A phenylalanine on a loop of the target, a DUF1579 domain-containing protein from Actinomycetota, meets both helices of a 74-residue minibinder. Around its ring lie hydrophobic strand residues and charged loops.

Target: MTTNPALQPLEFLVGDWEMDLFNAEFLPDPETRVRGSATFAWVEQGAALVMRQGDNATWIIGRDDSADDFHVLYSDDRGVSRVYRMTFDGHRWTLQRNTAEFSQRFEATIGTEGTTIEGRWEKSFDAGENWQHDFNINYTKTTP

Starting binder: KLYAGGLTYEEAVERRKKQIKKDKKAWLKAKENLANADVSKLDIEELAKYKTDIDAKRHKLVKDIKDLSDLLNQ

Predicted complex (target, then binder):
Amino acid sequence: MTTNPALQPLEFLVGDWEMDLFNAEFLPDPETRVRGSATFAWVEQGAALVMRQGDNATWIIGRDDSADDFHVLYSDDRGVSRVYRMTFDGHRWTLQRNTAEFSQRFEATIGTEGTTIEGRWEKSFDAGENWQHDFNINYTKTTP
Amino acid sequence: KLYAGGLTYEEAVERRKKQIKKDKKAWLKAKENLANADVSKLDIEELAKYKTDIDAKRHKLVKDIKDLSDLLNQ
């Protein structure tokens, strides 16, 4: 890792993870669980961290060298393109995207072994004045 | 005062009300599509397609309602 040392704290993410979505407000049964997979890998010799989510979604995580936080470009095969601000302090991982009519935020706690992530998404339709629960999502590392 | 397309105030209000009815119908259809899907056969990415459609339709509906409210409060 040689090109952006500010990304080094994210090294624990590198590898394969199982995703487990549950407690979704948009499903009739909150006990319903839906699974997915994610793979994090460095690109450009550590200048960015890329997450591949299943077969059809990509997160590109980088950091502007003049900023204190990270930016994430999300894109997928529906043609969705979204930019989130991301923070990470060793134990808490957050993402947030604010627009006037549809905002999203994510907060997660990293397990002490760095092999579990327990997260929750929220959404707002009023520019972040009111936030409502969207779903929970847990990540479990499947590679050492 | 004339609005987009040369409309009177009353015509502009009625046009926006018609759009809101269409938006609500689209939002309800998106919710119905998920309700008809067999969620036990979906992964997260497949589920996200339904969810994003629902949220997008709600976003459009909320925006159009706010725009009507703004017009009514002139």
């Amino acid at each position: 890792m040689t090109t952006n040392p500010a990304l080094q704290p994210l090294e624990f993410l590198v590898g394969d993870w199982e995703m487990d979505l549950f407690n979704a407000e948009f499903l009739p049964d909150p006990e319903t669980r839906v699974r997915g997979s994610a793979t994090f890998a460095w690109v450009e010799q550590g200048a960015a961290l890329v997450m591949r989510q299943g077969d059809n979604a990509t997160w590109i995580i980088g950091r502007d060298d003049s900023a204190d936080d990270f930016h994430v470009l999300y894109s997928d095969d529906r043609g969705v393109s979204r930019v989130y601000r991301m923070t990470f302090d060793g134990h808490r991982w957050t993402l947030q995207r604010n627009t006037a009519e549809f905002s999203q935020r994510f907060e997660a706690t990293i397990g002490t072994e760095g092999t579990t992530i327990e997260g929750r998404w929220e959404k707002s339709f009023d520019a972040g004045e009111n936030w409502q629960h969207d779903f929970n999502i847990n990540y479990t590392k499947t590679t050492p | 005062k004339l609005y987009a397309g040369g409309l009177t105030y009353e015509e502009a209000v009625e046009r926006r009300k018609k759009q809101i009815k269409k938006d609500k119908k689209a939002w309800l259809k998106a919710k119905e599509n998920l309700a008809n899907a067999d969620v036990s056969k979906l992964d997260i990415e497949e589920l996200a397609k339904y969810k994003t459609d629902i949220d997008a339709k709600r976003h459009k509906l909320v925006k159009d309602i706010k725009d009507l409210s703004d017009l009514l409060n002139q």

That phenylalanine is Phe26. All structures and binding outcomes here are computed, with none measured experimentally. Each mutant is made from and compared with the reference, the best design so far.

## Leu42 and Ile44

What happens with Leu42→Ala and Ile44→Met in the binder?

Prediction: The modelled interaction gets much weaker, with no reliable pose. Loop residue Leu42 only grazes target Val34. Ile44, on helix 2, nestles against target Met19, Leu21, Val34, Arg35 and Gly36 and forms a backbone-to-backbone hydrogen bond with Arg35, making its replacement the likelier cause.

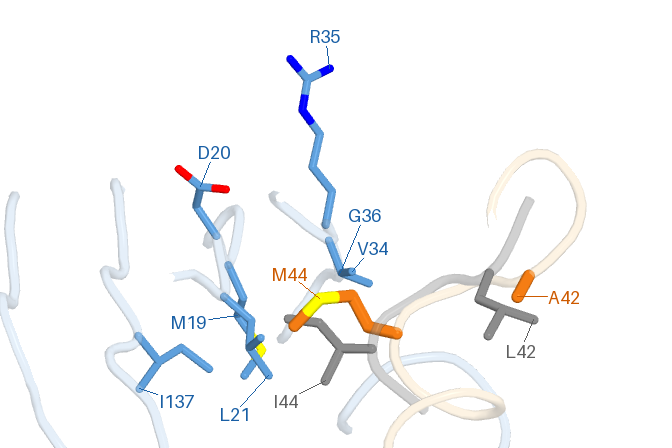
Ile44→Met and Leu42→Ala overlaid on the reference pose, old side chains gray and new orange, with target residues including Met19, Leu21 and Val34 in blue. Only one of the repeated predictions is pictured each time, with dashes for its possible hydrogen bonds; a bond that most other predictions lack is treated as absent in the text.

## Arg58

Does Arg58→Lys, on helix 2, matter?

Prediction: It gives a better predicted binder and becomes the reference. Lysine keeps the positive charge and the packing against target Phe125 but drops a hydrogen bond to target Gln132. These contacts don't explain the gain.

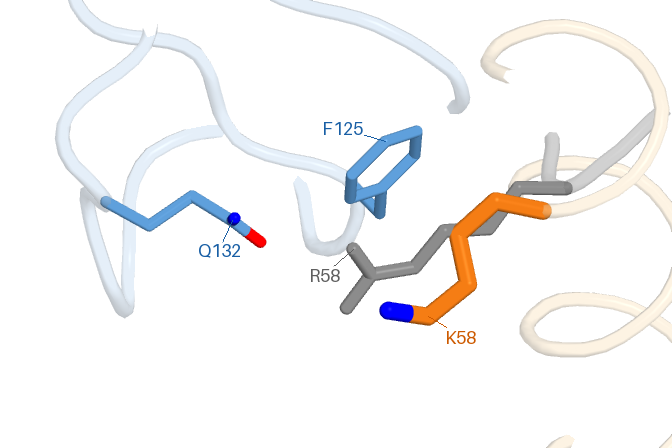
Arg58→Lys beside target Phe125 and Gln132.

## Ile44 and Leu47

How do Ile44→Val and Leu47→Ser fare?

Prediction: The pair is predicted to be very damaging, leaving the binder's placement uncertain. Leu47, on helix 2, covers target Leu21, Phe26 and Val34 beside Ile44. Shrinking both probably underfills this hydrophobic patch.

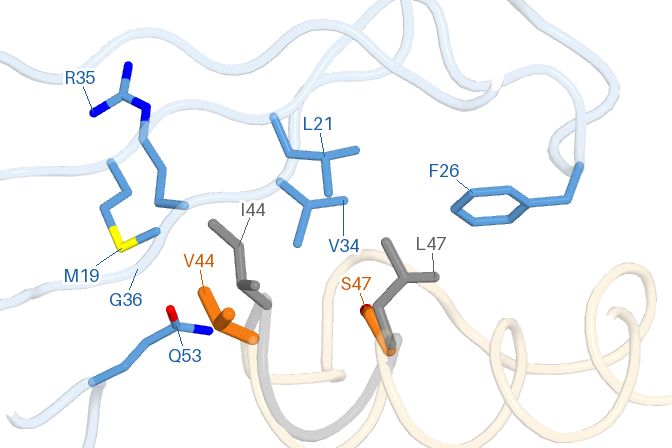
Ile44→Val and Leu47→Ser on the reference pose, near target Leu21, Phe26 and Val34.

## Ile44 alone

And Ile44→Val by itself?

Prediction: This is also a far poorer predicted binder, without a dependable pose. Valine keeps the branching but is one carbon smaller, suggesting that the surface around target Met19 and Leu21 needs precise filling.

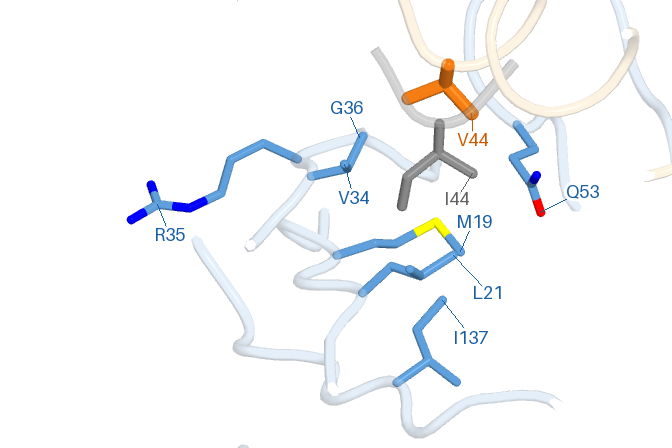
Ile44→Val on the reference pose, near target Met19, Leu21 and Val34.

## Lys51 and Lys63

What follows from Lys51→Thr with Lys63→Glu, both on helix 2?

Prediction: Modelled binding weakens sharply, and no clear pose emerges. Lys51 lies against target Phe26 and Phe135 and forms a salt bridge with target Asp134. Lys63 merely brushes target Glu101, though a glutamate there might be repelled. Either mutation could contribute.

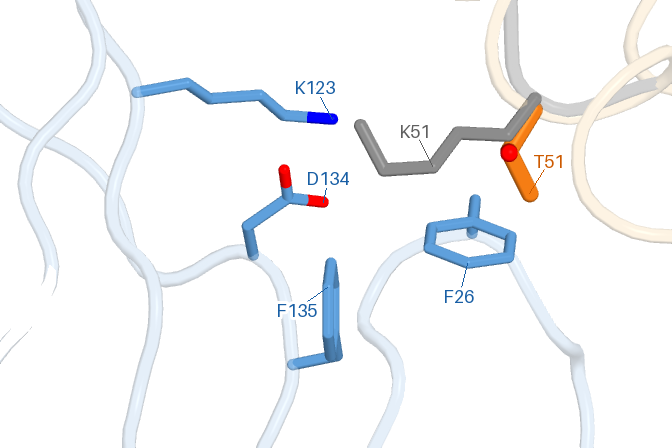
Lys51→Thr on the reference pose, near target Phe26, Asp134 and Phe135.

## Asp55

What does the extra methylene of Asp55→Glu do?

Prediction: It is predicted to be highly damaging, and the pose becomes uncertain. Asp55, on helix 2, touches target Phe102 and pairs with target Lys123, close to the target's acidic Glu25 and Asp134. A longer acid may upset that balance of attraction and repulsion.

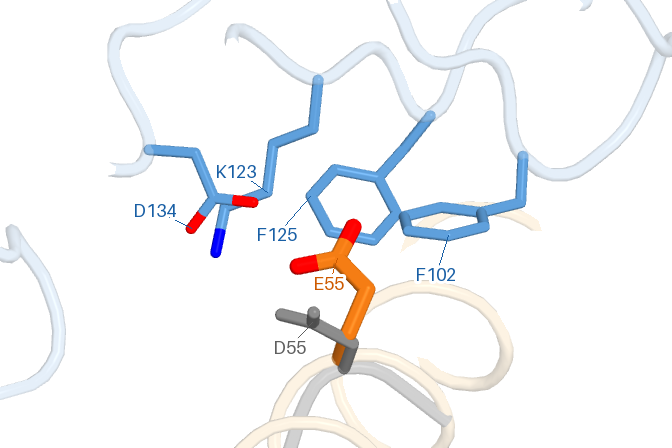
Asp55→Glu on the reference pose, near target Phe102, Lys123 and Asp134.

## Lys31 and Glu45

What about Lys31→Arg with Glu45→Tyr?

Prediction: The modelled interaction gets stronger, and both mutations carry forward. On helix 1, Lys31 has no steady partner, whereas arginine gives target Glu25 a salt bridge and a hydrogen bond to its backbone. On helix 2, position 45 stays against target Asn56 but trades target Gln53 and Gly54 for packing and a hydrogen bond with target Asp77, which loses its salt bridge to binder Lys49. The credit cannot be divided.

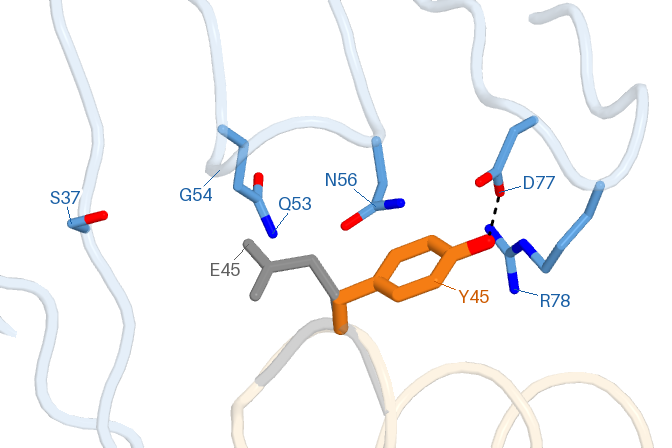
Glu45→Tyr among target Gln53, Asn56 and Asp77.

## Leu47

How does Leu47→Gln compare?

Prediction: It makes a much poorer predicted binder, with no trustworthy placement. Leucine contacts target Leu21, Phe26, Leu27 and Val34, nonpolar side chains that probably leave an amide short of hydrogen-bond partners.

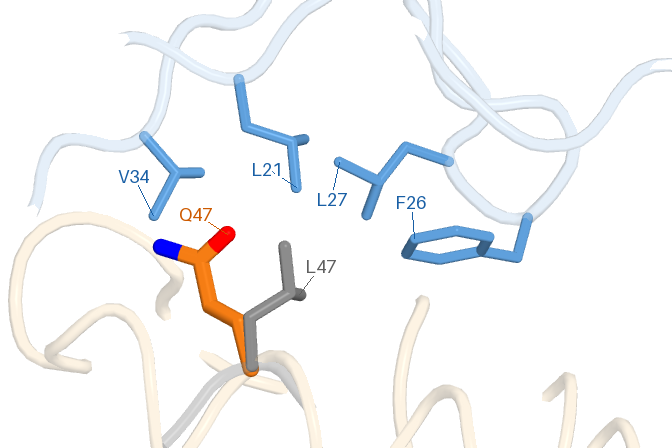
Leu47→Gln on the reference pose, near target Leu21, Phe26 and Leu27.

## An amide at 44

What does Ile44→Gln bring?

Prediction: Computed binding falls steeply, and no reliable pose remains. Glutamine could in principle keep the backbone bond to target Arg35, so the loss probably reflects isoleucine's shape and hydrophobicity.

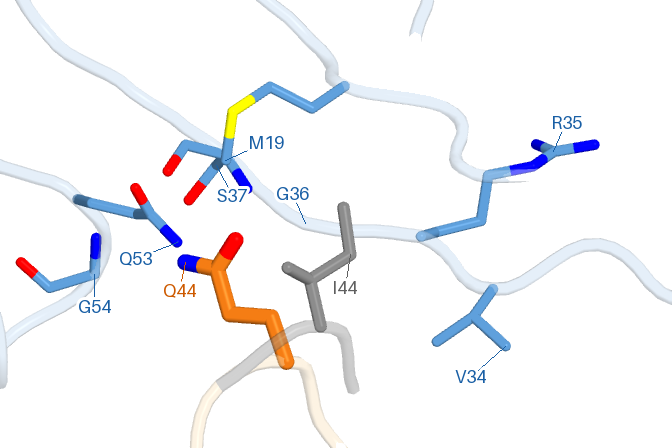
Ile44→Gln on the reference pose, near target Met19, Val34 and Arg35.

## Arg31 and Tyr45

Where do Arg31→His and Tyr45→Arg lead?

Prediction: They lead to a much weaker modelled interaction and an unresolved pose. Histidine, shorter and mostly neutral, is unlikely to keep the salt bridge to target Glu25, while arginine may not reproduce tyrosine's fit against target Asn56 and Asp77.

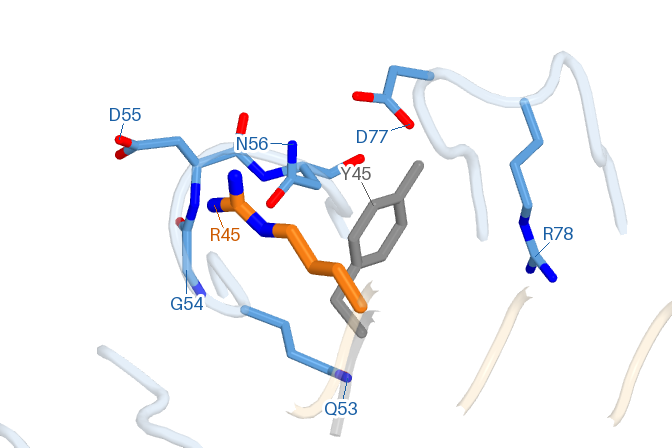
Tyr45→Arg on the reference pose, near target Asn56, Asp77 and Arg78.

## Leu34 and Thr52

What if the binder takes Leu34→Arg and Thr52→Arg?

Prediction: This is predicted to be severely damaging, with no convincing pose. Leu34, on helix 1, rests on target Phe26 and Leu27, and Thr52, on helix 2, hydrogen-bonds to target Arg78. Positive charge plausibly suits neither the greasy spot nor the basic one.

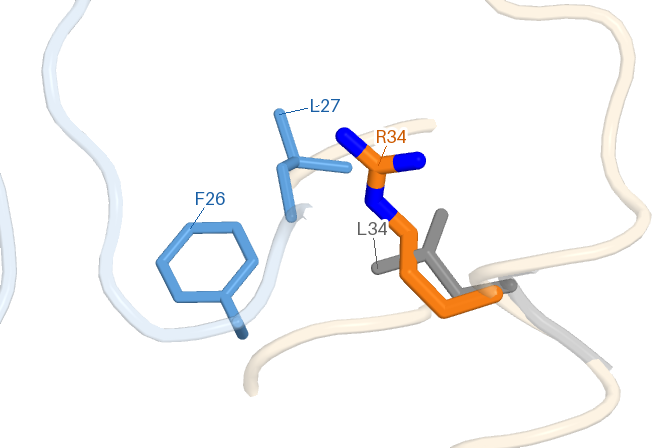
Leu34→Arg on the reference pose, near target Phe26 and Leu27.

## Asp43 and Tyr45

How about Asp43→Pro with Tyr45→Phe?

Prediction: The mutant is a far poorer predicted binder whose position is uncertain. Loop residue Asp43 only skims target Val34 and Arg35, but proline may constrain the backbone beside binder Ile44. Phenylalanine lacks a hydroxyl for bonding to target Asp77. Either could matter.

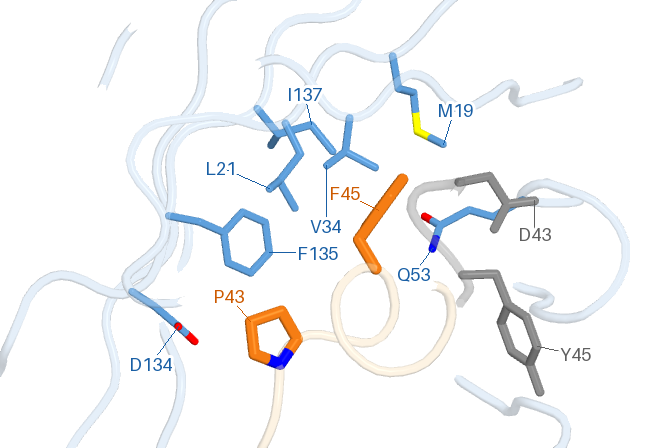
Tyr45→Phe and Asp43→Pro, with target Met19, Leu21, Val34 and Gln53.

## Leu42

Does moving a branch, Leu42→Ile, change anything?

Prediction: The modelled interaction gets far weaker. Both isomers just graze target Val34. Elsewhere, binder Val39 and Lys63 lose their packing on target Leu27 and Glu101 respectively, while binder His59 gains a hydrogen bond to that glutamate's backbone. These changes don't clearly explain so large a drop.

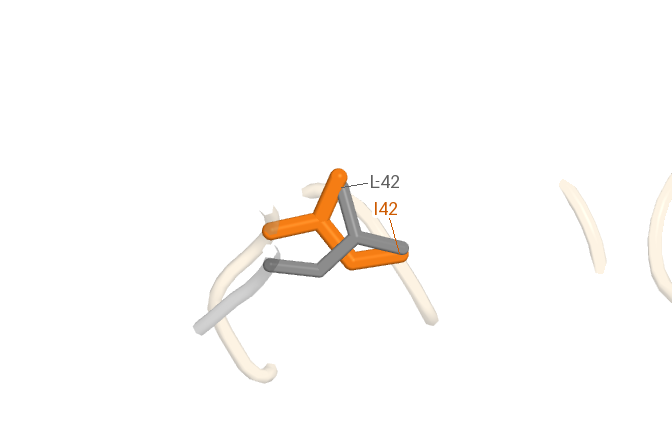
Leu42→Ile, with no target residue near enough to draw.

## Leu34

What comes of the binder mutation Leu34→Val?

Prediction: It is predicted to be advantageous and joins the reference. Valine keeps target Leu27 but gives up target Phe26 in this model. Binder Ala35 now meets target Pro28, and binder Val39 leaves Leu27. A smaller hydrophobe may let helix 1 settle differently against the loop.

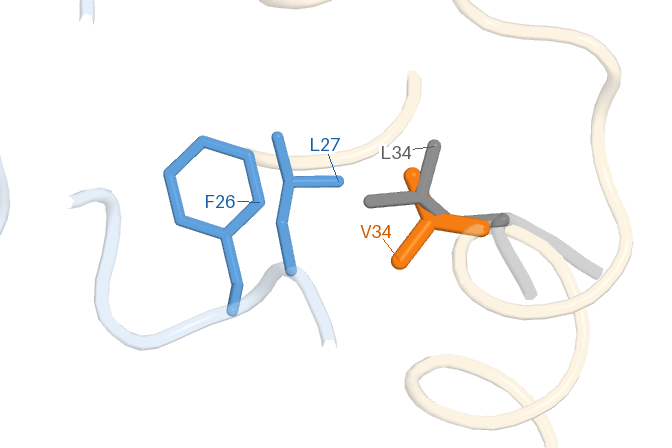
Leu34→Val beside target Phe26 and Leu27.

## Arg31 and Asp55

What do Arg31→Ala and Asp55→Glu do together?

Prediction: Expected binding is much weaker, without a clear pose. Alanine cannot form the salt bridge to target Glu25, and glutamate may disturb the pairing with target Lys123. Since Asp55→Glu is very damaging alone in an earlier reference, alanine's share is unknown.

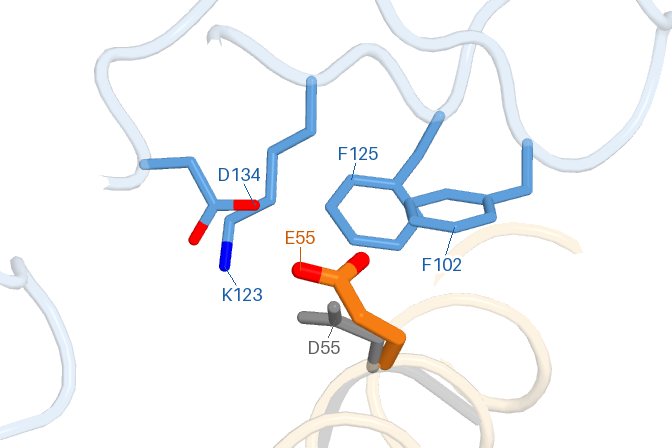
Asp55→Glu on the reference pose, near target Phe102, Lys123 and Phe125.

## Arg31 and Leu42

How do two rings, Arg31→Phe and Leu42→Phe, fare?

Prediction: They make a much poorer predicted binder, and the pose shifts. Phe31 leans on target Phe26 in place of arginine's bonds to target Glu25, while Phe42 hardly reaches target Val34 and Arg35. The new packing may not repay the lost polar bonds, though neither mutation is isolated.

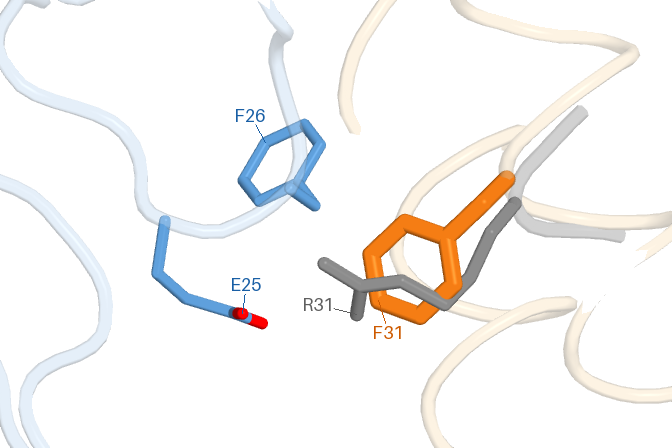
Arg31→Phe beside target Glu25 and Phe26.

## Proline at 44

What is the effect of Ile44→Pro?

Prediction: It is predicted to be very damaging, leaving no dependable pose. Proline has no backbone NH, which may break the bond to target Arg35. Like methionine, valine and glutamine, it probably also fails to match isoleucine's shape.

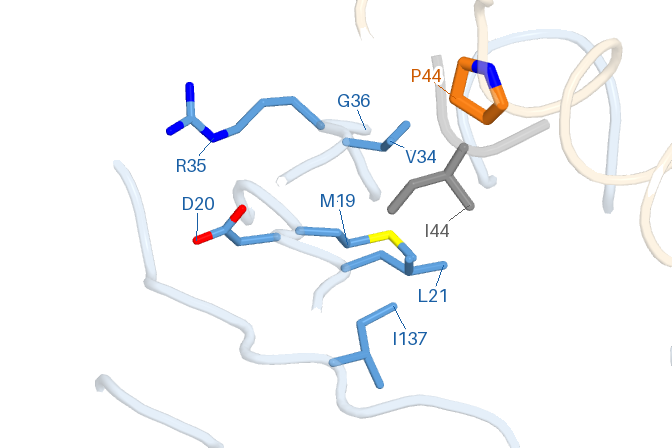
Ile44→Pro on the reference pose, near target Met19, Val34 and Arg35.

## Tyr45 and His59

What results from Tyr45→Asn with His59→Val?

Prediction: The modelled interaction strengthens, making this the reference. Asn45 leaves target Asp76, Asp77 and Arg78 and hydrogen-bonds to target Gln53 and Asn56, while binder Lys49 regains its salt bridge to Asp77. On helix 2, Val59 loses histidine's hydrogen bond to target Glu101 but keeps packing on it and target Phe125, and adds target Phe102. An amide among amides and a hydrophobe among rings both seem suitable, but their contributions cannot be separated.

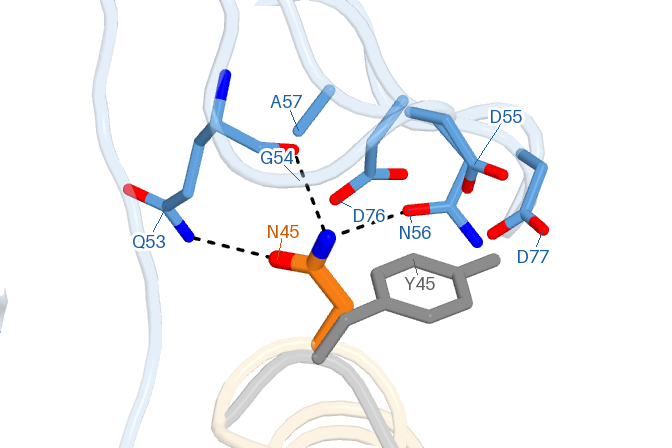
Tyr45→Asn among target Gln53, Asn56 and Asp77.

## Tyrosine at 42

What does Leu42→Tyr do?

Prediction: It is predicted to be tolerated, with binding about level, and the reference stays. Leucine brushes target Val34, and tyrosine only skims it and target Arg35, while the binder's own Val34 loses contact with target Leu27. The contacts don't explain why tyrosine is accepted and isoleucine is not.

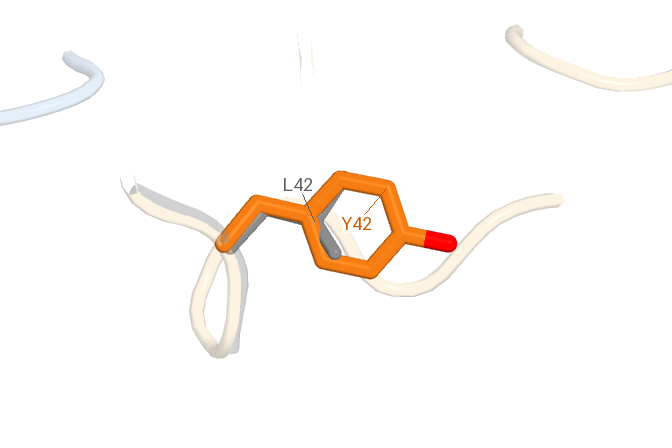
Leu42→Tyr, with no target residue near enough to draw.

## What does this target want?

The best design, a far better predicted binder than the start and confidently placed, carries Lys31→Arg, Leu34→Val, Glu45→Asn, Arg58→Lys and His59→Val.

Final binder: KLYAGGLTYEEAVERRKKQIKKDKKAWLKARENVANADVSKLDINELAKYKTDIDAKKVKLVKDIKDLSDLLNQ

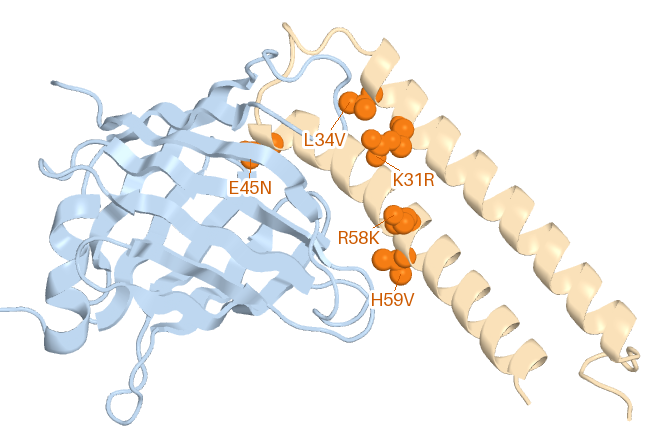
The final complex, target pale blue and binder pale orange, with side chains that differ from the start as orange spheres.

The predictions favor a hydrophobic anchor on helix 2: Ile44 against target Met19, Leu21 and Val34, with its backbone bonded to Arg35, and Leu47 reaching target Phe26. Around it they favor a short acid at 55 for target Lys123 and a small hydrophobe at 34 for target Leu27. Lysine is preferred to arginine at 58, against target Phe125.

On the weaker evidence of paired mutations, they also favor binder Arg31, Asn45, Lys51 and Thr52 as polar partners for target Glu25, Gln53, Asp134 and Arg78 respectively, and binder Val59 against target Phe102 and Phe125. They disfavor every replacement tried for Ile44, polar residues at 47, a longer acid at 55 and, despite its slight contact, isoleucine at 42.